Mutating an antibody Fv against secoisolariciresinol dehydrogenase

The target was secoisolariciresinol dehydrogenase from Fabaceae: MASVSAVSAFVKRLEGKVAIITGGASGLGAATARLFSKHGAKVVIADIQDDLGLSVAKDLESASYVHCDVTKEEDVENAVNTTVSKHGKLDIMLNNAGISDKIKTSILDKTTTSLILRE

The starting Fv, with its heavy chain (HC) and light chain (LC) each numbered sequentially, was: VH: EVQLLESGGGLVQPGGSLRLSCAASGFSFDLYAMAWVRQAPGKGLEWVSRINDDGDSTHYADSVKGRFTISRDNSKNTLYLQMNSLRAEDTAVYYCAGISPRGVTYGDDNVRGPLGHWGQGTLVTVSS VL: DIQMTQSPSSLSASVGDRVTITCRASQSIDSYLAWYQQKPGKAPKLLIYKASSLQTGVPSRFSGSGSGTEFSLTISGLQPDDFATYYCQQYDSDPWTFGQGTKVEIK

Folding the sequences together gives this model.
């Protein structure tokens, strides 16, 4: 009951949200991308597997892809900046691929929007 | 290995037509936006046209608008450039290039990005 | 149309030198700028995208900087393989436009 209510409440809050999913081209990341898009989020898939990530994005209604090596601060910063440029905001960043604490701190210092980082 | 292989260049008189082809391999061609860039002999680079992954969004340089048509056949992994009403100033090496998902988000009809892979080029000479 | 102006049009340098090429846009292009290397008879090769990000496989002696209207490409410790023509290109808006090129020659 409580867990079903919590999931339902979270999912309803995704409508109109803009999310980046690192590692979103395969596995858990791709599944999460599909779930978020199903519930009305605009999803940006950030991965190094270009063909797979482009394929996932093409399958989804409001999704796009950007090449992002999460070990490179400039790639993570670019993924955030291009998402904000395209969509006007960034609400959620799912840290599925393991962005370092140093890079997370740098990104948070540069954003003016609410951002939910999740492992 | 990614390969882009242009063909169809040659000598043509002013007012004539040519159709360029670019055979793609080593990647999922139908997922990528593509472009044509040309270079007149001894000159710099000039963007000519681009097309999205599905082929339903096309953009052209003003110098070729109305004369050139970019298209693609995703079942054949081939990009095309139909060039009509050719002029001497169209003389150039024509490069096929792939638009990279680096530094930009990819996923709408108006894809922009750096040109990550290039073919070897095919020469078009427009001369009497 | 956004005009891209490179400077210088050519330069002579020795192996080991540090060289800088500049590129100016006639209006702001944010950071939507790429740098390409082209050797005679070959297709261009992408070096730098989004003004400062290094393409995979490009040596770290290449670096890019700038935003808005002023950009530069720097080669620190020039190597024999670096003698080529370099082009900047904006991809902010149609038509995409290139600088006129900068030829880097052996001294």
């Amino acid at each position: 009951m409580a867990s079903v209510s919590a999931v339902s409440a979270f999912v309803k809050r995704l409508e109109g949200k803009v999310a980046i999913i690192t590692g979103g081209a395969s596995g858990l990341g791709a599944a999460t991308a599909r779930l978020f898009s199903k519930h009305g989020a605009k999803v940006v898939i950030a991965d190094i597997q270009d063909d797979l990530g482009l394929s996932v994005a093409k399958d989804l209604e409001s999704a796009s892809y950007v090449h992002c090596d999460v070990t490179k601060e400039e790639d993570v910063e670019n993924a955030v900046n291009t998402t904000v440029s395209k969509h006007g905001k960034l609400d959620i960043m799912l840290n599925n691929a393991g962005i370092s604490d140093k890079i997370k701190t740098s990104i948070l210092d540069k954003t003016t929007t609410s951002l939910i980082l999740r492992e | 290995e990614v390969q882009l292989l242009e063909s169809g260049g040659g000598l043509v008189q002013p007012g004539g037509s040519l159709r360029l082809s670019c055979a793609a391999s080593g990647f999922s061609f139908d997922l990528y936006a593509m472009a044509w860039v040309r270079q007149a002999p001894g000159k710099g680079l000039e963007w000519v046209s681009r097309i999205n992954d599905d082929g339903d969004s096309t953009h052209y340089a003003d110098s070729v608008k109305g004369r050139f048509t970019i298209s693609r056949d995703n079942s054949k992994n081939t990009l095309y450039l139909q060039m009509n009403s050719l002029r001497a100033e169209d003389t150039a090496v024509y490069y096929c290039a792939g638009i990279s998902p680096r530094g930009v988000t990819y996923g709408d009809d108006n894809v922009r990005g750096p040109l990550g892979h290039w073919g070897q080029g095919t020469l078009v000479t427009v001369s009497s | 149309d956004i005009q891209m102006t490179q400077s210088p049009s050519s330069l002579s340098a020795s192996v080991g030198d540090r060289v800088t090429i500049t590129c100016r846009a006639s209006q702001s292009i944010d950071s939507y700028l790429a740098w390409y290397q082209q050797k005679p008879g070959k297709a261009p090769k992408l070096l730098i995208y989004k003004a400062s990000s290094l393409q995979t496989g490009v040596p770290s002696r290449f670096s890019g900087s700038g935003s808005g209207t002023e950009f530069s490409l720097t080669i620190s410790g020039l190597q024999p393989d670096d003698f080529a023509t370099y082009y900047c290109q904006q991809y902010d808006s149609d038509p995409w436009t290139f600088g006129q090129g900068t030829k880097v020659e052996i001294k």

All structures and binding effects described here were computed, and none was measured.

Round 1 introduced HC Pro101→Leu, and the result was a large decline in predicted binding. The proline, in CDR-H3, had rested against target Asp50 and Tyr65 and shared a main-chain hydrogen bond with target His67. With leucine, the Fv could not be placed reliably on the target, perhaps because the longer side chain did not fit. The starting design remained the baseline.

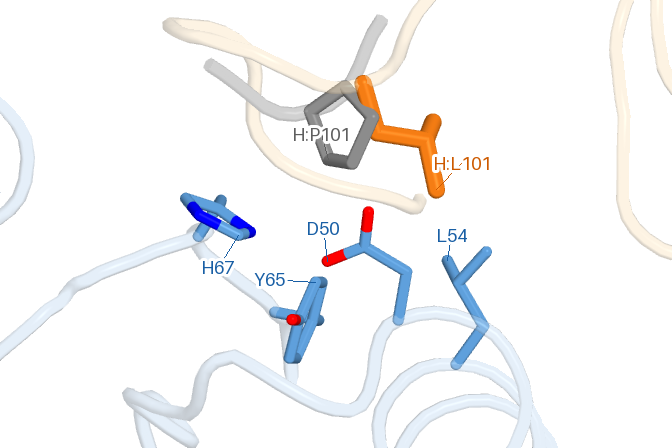
HC Pro101→Leu, with the old side chain in gray, the new one in orange, and target Asp50, Leu54, Tyr65 and His67 in blue. Throughout, dashed lines are the polar contacts of just the one model drawn; the text goes by what most predictions agree on, which may be fewer bonds.

When round 2 made HC Asp30→Ala/Pro101→Thr, predicted binding went up. In CDR-H1, HC Ala30 gave up a backbone hydrogen bond to target Lys58. HC Thr101 lost the main-chain bond to target His67, but kept the packing against target Asp50 and Tyr65 and added a hydrogen bond to that aspartate. A compact side chain plausibly suited the spot, although neither mutation was tested alone. Both were carried forward.

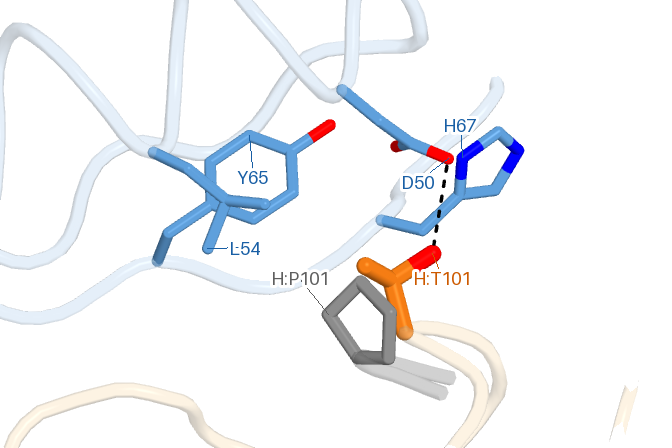
HC Pro101→Thr beside target Asp50, Leu54, Tyr65 and His67.

Round 3 assessed HC Leu31→Ile/Thr101→Asn/Tyr106→Phe, and the variant was predicted to fall far short of the baseline. HC Leu31 had lain against the target helix carrying Asp51, Leu54 and Ser55, while HC Tyr106 had touched target Leu54 and paired its backbone with target Tyr65. No dependable model of the new complex emerged, so the loss could not be traced to any one mutation.

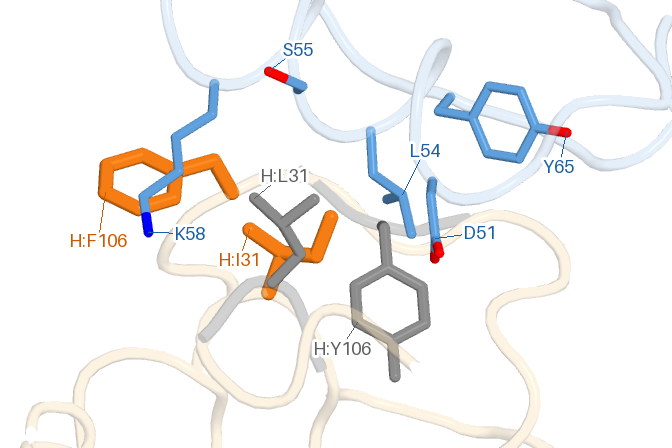
HC Leu31→Ile/Tyr106→Phe with target Asp51, Leu54, Ser55, Lys58 and Tyr65.

In round 4, modelling suggested that HC Phe27→Trp/Leu31→Glu/Thr105→Ile left affinity lower than before. HC Trp27 only grazed target Asp51, as the phenylalanine had. HC Glu31 stayed against target Leu54 and Ser55 but lost Asp51, possibly through repulsion between the carboxylates. HC Ile105 gained packing against target Val44, Ser64 and Lys86, and HC Ala30 picked up a backbone bond to target Lys58, but these additions did not rescue the set.

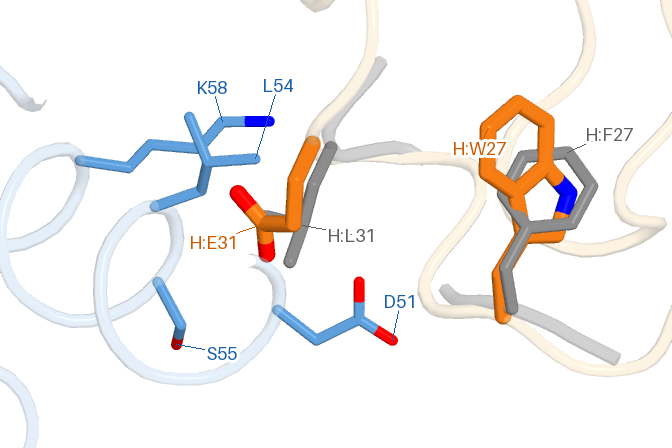
HC Phe27→Trp/Leu31→Glu with target Asp51, Leu54, Ser55 and Lys58.

Once HC Asp54→Thr/Asp108→Ser was introduced in round 5, the Fv became a much weaker binder in the prediction, with no well-defined placement. HC Asp54, in CDR-H2, had formed a salt bridge with target Lys58, whereas HC Asp108 had only brushed target Lys86. Removing the salt bridge seemed the likelier cause, but both negative charges went together.

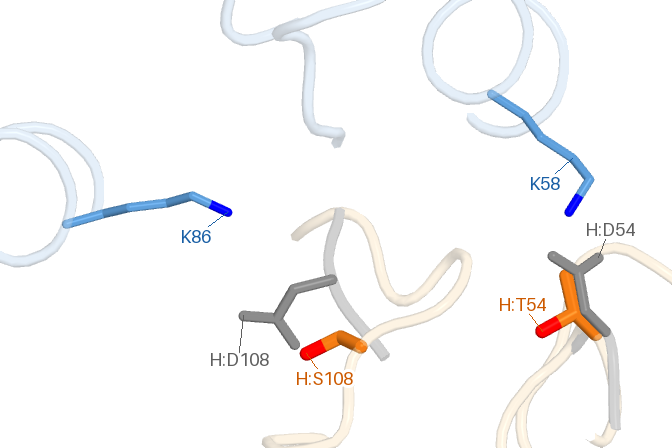
HC Asp54→Thr/Asp108→Ser, superimposed on the earlier design's pose, with target Lys58 and Lys86.

In terms of predicted binding, HC Thr105→Leu in round 6 was an improvement over the baseline. The threonine, in CDR-H3, had made only glancing contact with the target. Leucine settled against target Ser64, on a strand, and Thr82 and Lys86, on a helix. Its extra reach probably let it cover the surface between them, where threonine and lysine both offer aliphatic carbons. This single mutation joined the baseline.

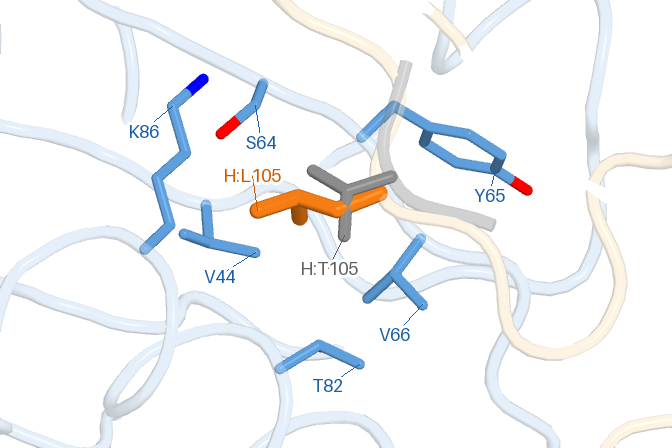
HC Thr105→Leu among target Val44, Ser64, Tyr65, Val66, Thr82 and Lys86.

Round 7 brought in HC Ser28→Glu/Thr101→Ile with LC Lys50→Pro, and what followed was a decline in computed binding. HC Glu28 still touched target Asp51 but lacked the serine's hydrogen bonds to it. HC Ile101 reached target Leu54 while giving up the hydrogen bond to Asp50, and LC Pro50, in CDR-L2, lost the one to target Asn78. HC Leu31 and Tyr32 also shed some packing. With polar contacts gone at every mutated site, no single cause stood out.

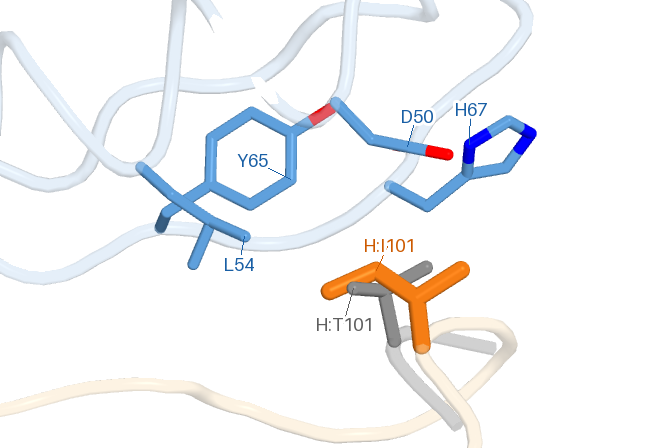
HC Thr101→Ile beside target Asp50, Leu54, Tyr65 and His67.

With HC Gly107→Pro made in round 8, predicted binding went down. Like the glycine, the proline merely skimmed target Ala63, Ser64 and Lys86. Nearby, HC Thr101 gained contact with target Leu54 and HC Leu105 with target Val66, so the contacts did not explain the decline.

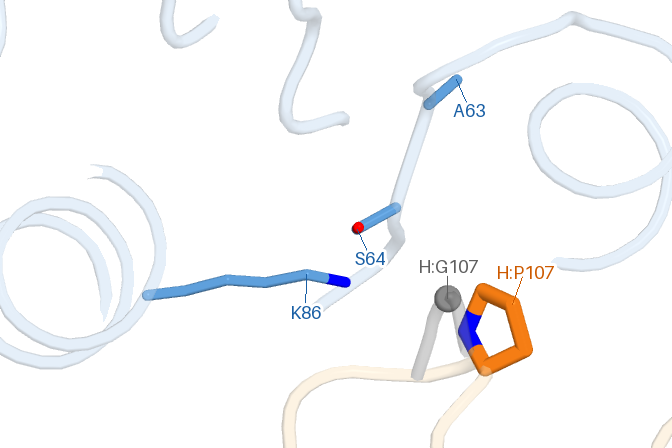
HC Gly107→Pro near target Ala63, Ser64 and Lys86.

Round 9 tested HC Tyr106→Phe, and the variant underperformed the baseline by a wide predicted margin. Phenylalanine preserved both the packing against target Leu54 and the main-chain hydrogen bond with target Tyr65. Since the two side chains differ only by a hydroxyl, that group appeared to matter, although the contacts did not show why.

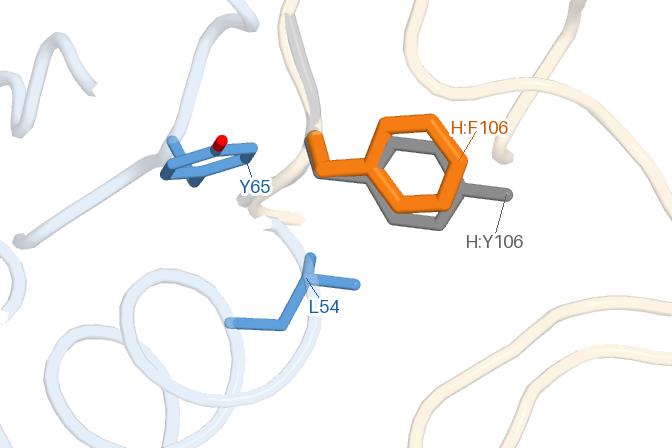
HC Tyr106→Phe with target Leu54 and Tyr65.

The calculation for round 10 suggested that HC Ser28→Gly/Gly103→Ser/Asp108→Glu left affinity far lower than before. HC Gly28 held target Asp51 through the backbone alone, without the serine's side-chain bond or packing. HC Ser103 just brushed target Asn78 and Thr82, while HC Glu108 formed a salt bridge with target Lys86. That bridge and extra packing by HC Thr101 and Leu105 did not compensate. Adding one glycine and removing another may also have changed the shapes the loops preferred.

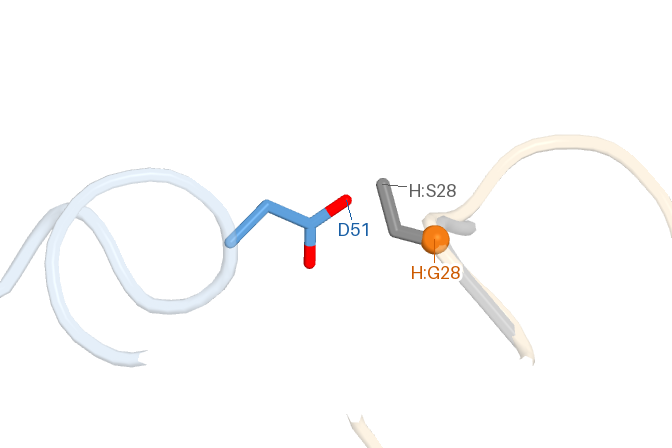
HC Ser28→Gly beside target Asp51.

Once round 11 had introduced HC Phe27→Asp/Tyr32→Leu/Leu105→Arg, the Fv was predicted to bind far more weakly. No trustworthy arrangement of the complex was found, leaving only the old contacts as a guide. HC Tyr32 had hydrogen-bonded to target Asp51, which a leucine side chain cannot do. The other mutations would have put an acid near target Asp51 and a base near target Lys86, so charge repulsion may have contributed.

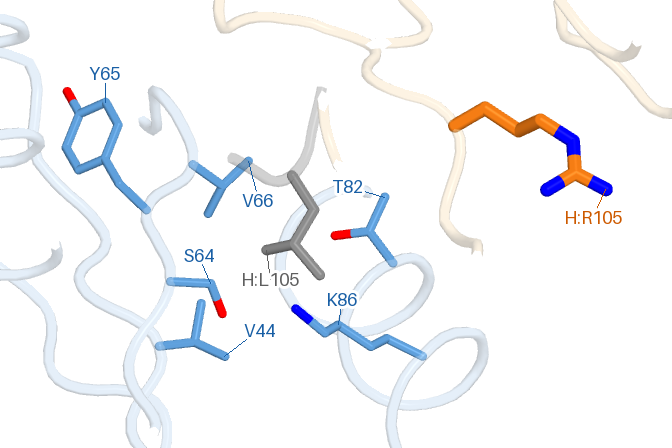
HC Leu105→Arg, superimposed on the earlier design's pose, with target Val44, Ser64, Tyr65, Val66, Thr82 and Lys86.

For modelled binding, HC Ser28→Lys/Tyr106→Ala in round 12 was a large step backward. HC Lys28 kept the backbone bond to target Asp51 but not the side-chain one. HC Ala106 still paired with the backbone of target Tyr65 but no longer reached Leu54. HC Thr101 traded its contacts with target Asp50 and Tyr65 for Leu54, and HC Arg102 gained a salt bridge to target Asp50. Losing the ring was a plausible cause, given round 9, but was not isolated.

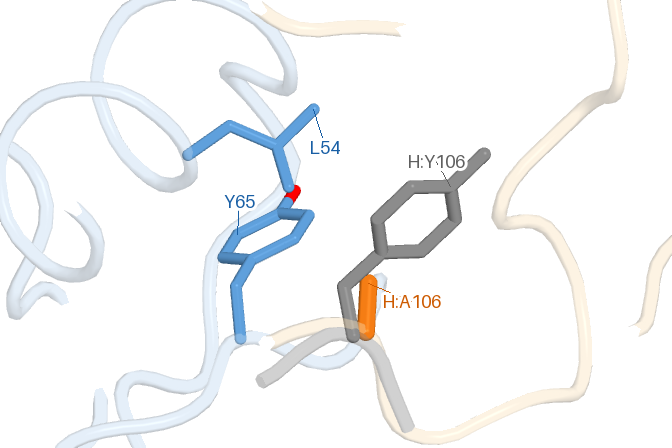
HC Tyr106→Ala with target Leu54 and Tyr65.

Introducing HC Ala30→Tyr/Leu105→Glu in round 13 gave no clear shift in predicted binding. HC Tyr30 leaned against target Lys58. HC Glu105 retained the leucine's packing partners and added hydrogen bonds to target Ser64 and His87, while HC Asp108 formed a salt bridge with target Lys86. The cost of stripping water from a carboxylate may have offset the new contacts. The baseline was left unchanged.

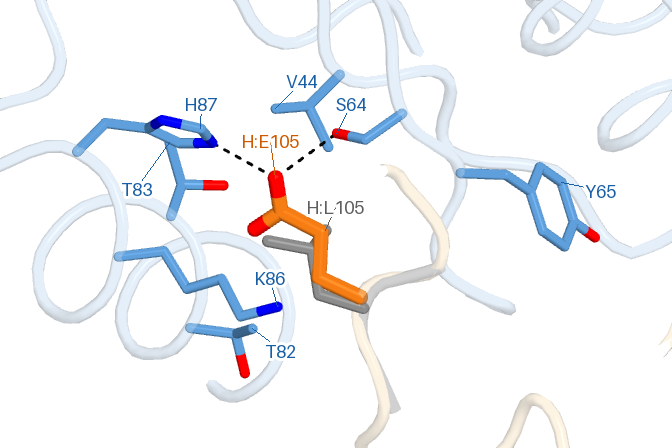
HC Leu105→Glu among target residues including Ser64, Thr82, Lys86 and His87.

When HC Ser28→Asn/Thr101→Val/Gly107→Pro was made in round 14, computed binding went up. HC Val101, similar in shape to threonine but nonpolar, lost the hydrogen bond to target Asp50 and nestled against target Asp50, Leu54 and Tyr65. HC Arg102 now formed a salt bridge with that aspartate, and HC Tyr106 gained contact with target Lys58. Against this, HC Asn28 scarcely met target Asp51, and HC Leu31 let go of target Ser55. HC Pro107 remained at the fringe of the interface. Because it had been unfavorable alone, its companions presumably outweighed or altered its effect. All three entered the baseline.

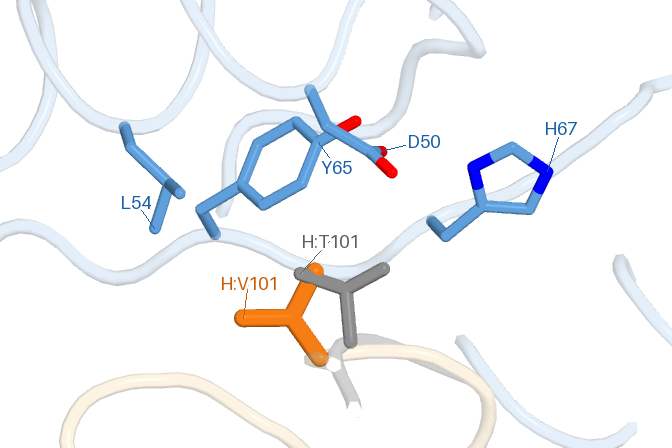
HC Thr101→Val beside target Asp50, Leu54, Tyr65 and His67.

Round 15 assessed HC Tyr32→Phe/Leu105→His, and the variant was predicted to perform far below the baseline. HC Phe32 kept its packing against target Asp51 and Leu54 but lost the hydrogen bond to the aspartate. HC His105 contacted target Val44, Thr82, Thr83 and Lys86 and hydrogen-bonded to target Ser64 and Thr82. Either the missing hydroxyl or the burial of a polar ring could have been responsible.

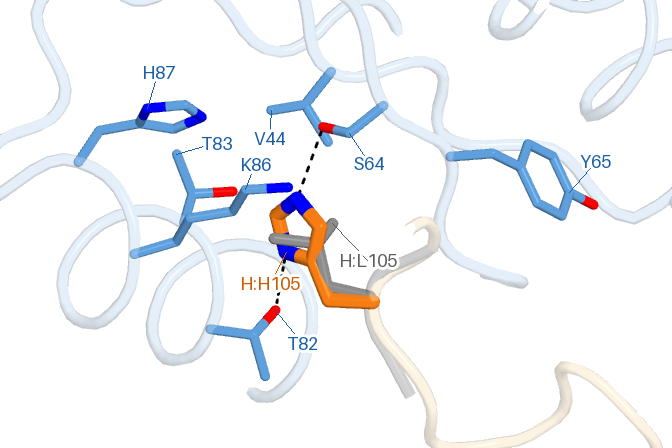
HC Leu105→His among target residues including Val44, Ser64, Thr82, Thr83 and Lys86.

In round 16, the model indicated that HC Val104→Pro left affinity lower than before. This CDR-H3 position exchanged faint contacts with target Tyr65 and Val66 for an equally faint one with Thr82. More tellingly, HC Tyr106 lost its packing against target Leu54 and Lys58, suggesting that the proline had reshaped the loop and displaced the ring. The mutation was not kept.

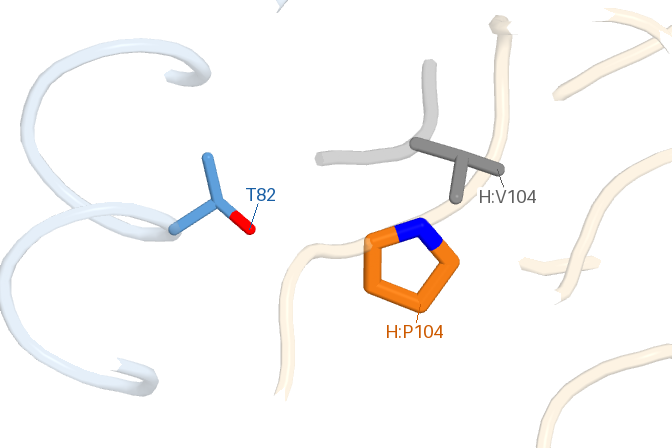
HC Val104→Pro near target Thr82.

The best design overall came from round 14. It carried HC Ser28→Asn/Asp30→Ala/Pro101→Val/Thr105→Leu/Gly107→Pro with an unchanged LC, had a confidently modelled interface, and was predicted to bind far better than the start. Its sequence was: VH: EVQLLESGGGLVQPGGSLRLSCAASGFNFALYAMAWVRQAPGKGLEWVSRINDDGDSTHYADSVKGRFTISRDNSKNTLYLQMNSLRAEDTAVYYCAGISVRGVLYPDDNVRGPLGHWGQGTLVTVSS VL: DIQMTQSPSSLSASVGDRVTITCRASQSIDSYLAWYQQKPGKAPKLLIYKASSLQTGVPSRFSGSGSGTEFSLTISGLQPDDFATYYCQQYDSDPWTFGQGTKVEIK

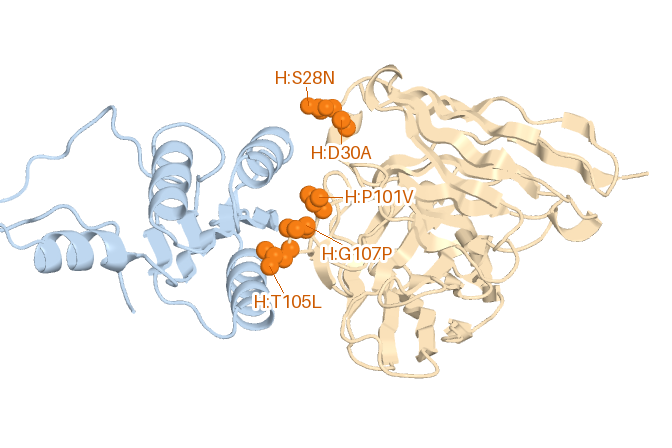
The whole final complex, with the target in pale blue, the binder in pale orange, and side chains that differ from the start as orange spheres.

Taken together, the predictions favored a binder whose CDR-H3 lay along the target strand around Tyr65 and reached the helices beside it. HC position 101 did best with a compact, beta-branched residue, valine or threonine, against target Asp50 and Tyr65, although both arrived with other mutations. HC position 105 benefited from the length to span target Ser64, Thr82 and Lys86, with leucine giving the only isolated gain and glutamate tolerated in one pairing. HC position 106 called for tyrosine, with its ring on target Leu54 and its backbone paired with target Tyr65.

Around that core, the favored design kept nonpolar HC Leu31 and aromatic HC Tyr32 against target Asp51 and Leu54, with the tyrosine hydrogen-bonded to the aspartate. Acidic HC Asp53 and Asp54 met target Lys58, basic HC Arg102 engaged target Asp50 and His67, and LC Lys50 hydrogen-bonded to target Asn78. None of these was mutated alone, so their individual worth was less certain.

The predictions argued directly against leucine at HC 101, proline at HC 104 and phenylalanine at HC 106. More tentatively, they argued against removing the HC Tyr32 hydroxyl or the HC Asp54 charge, and against placing like charges beside target Asp51 or Lys86. Added contacts alone were a poor guide, since several variants gained them while losing predicted affinity.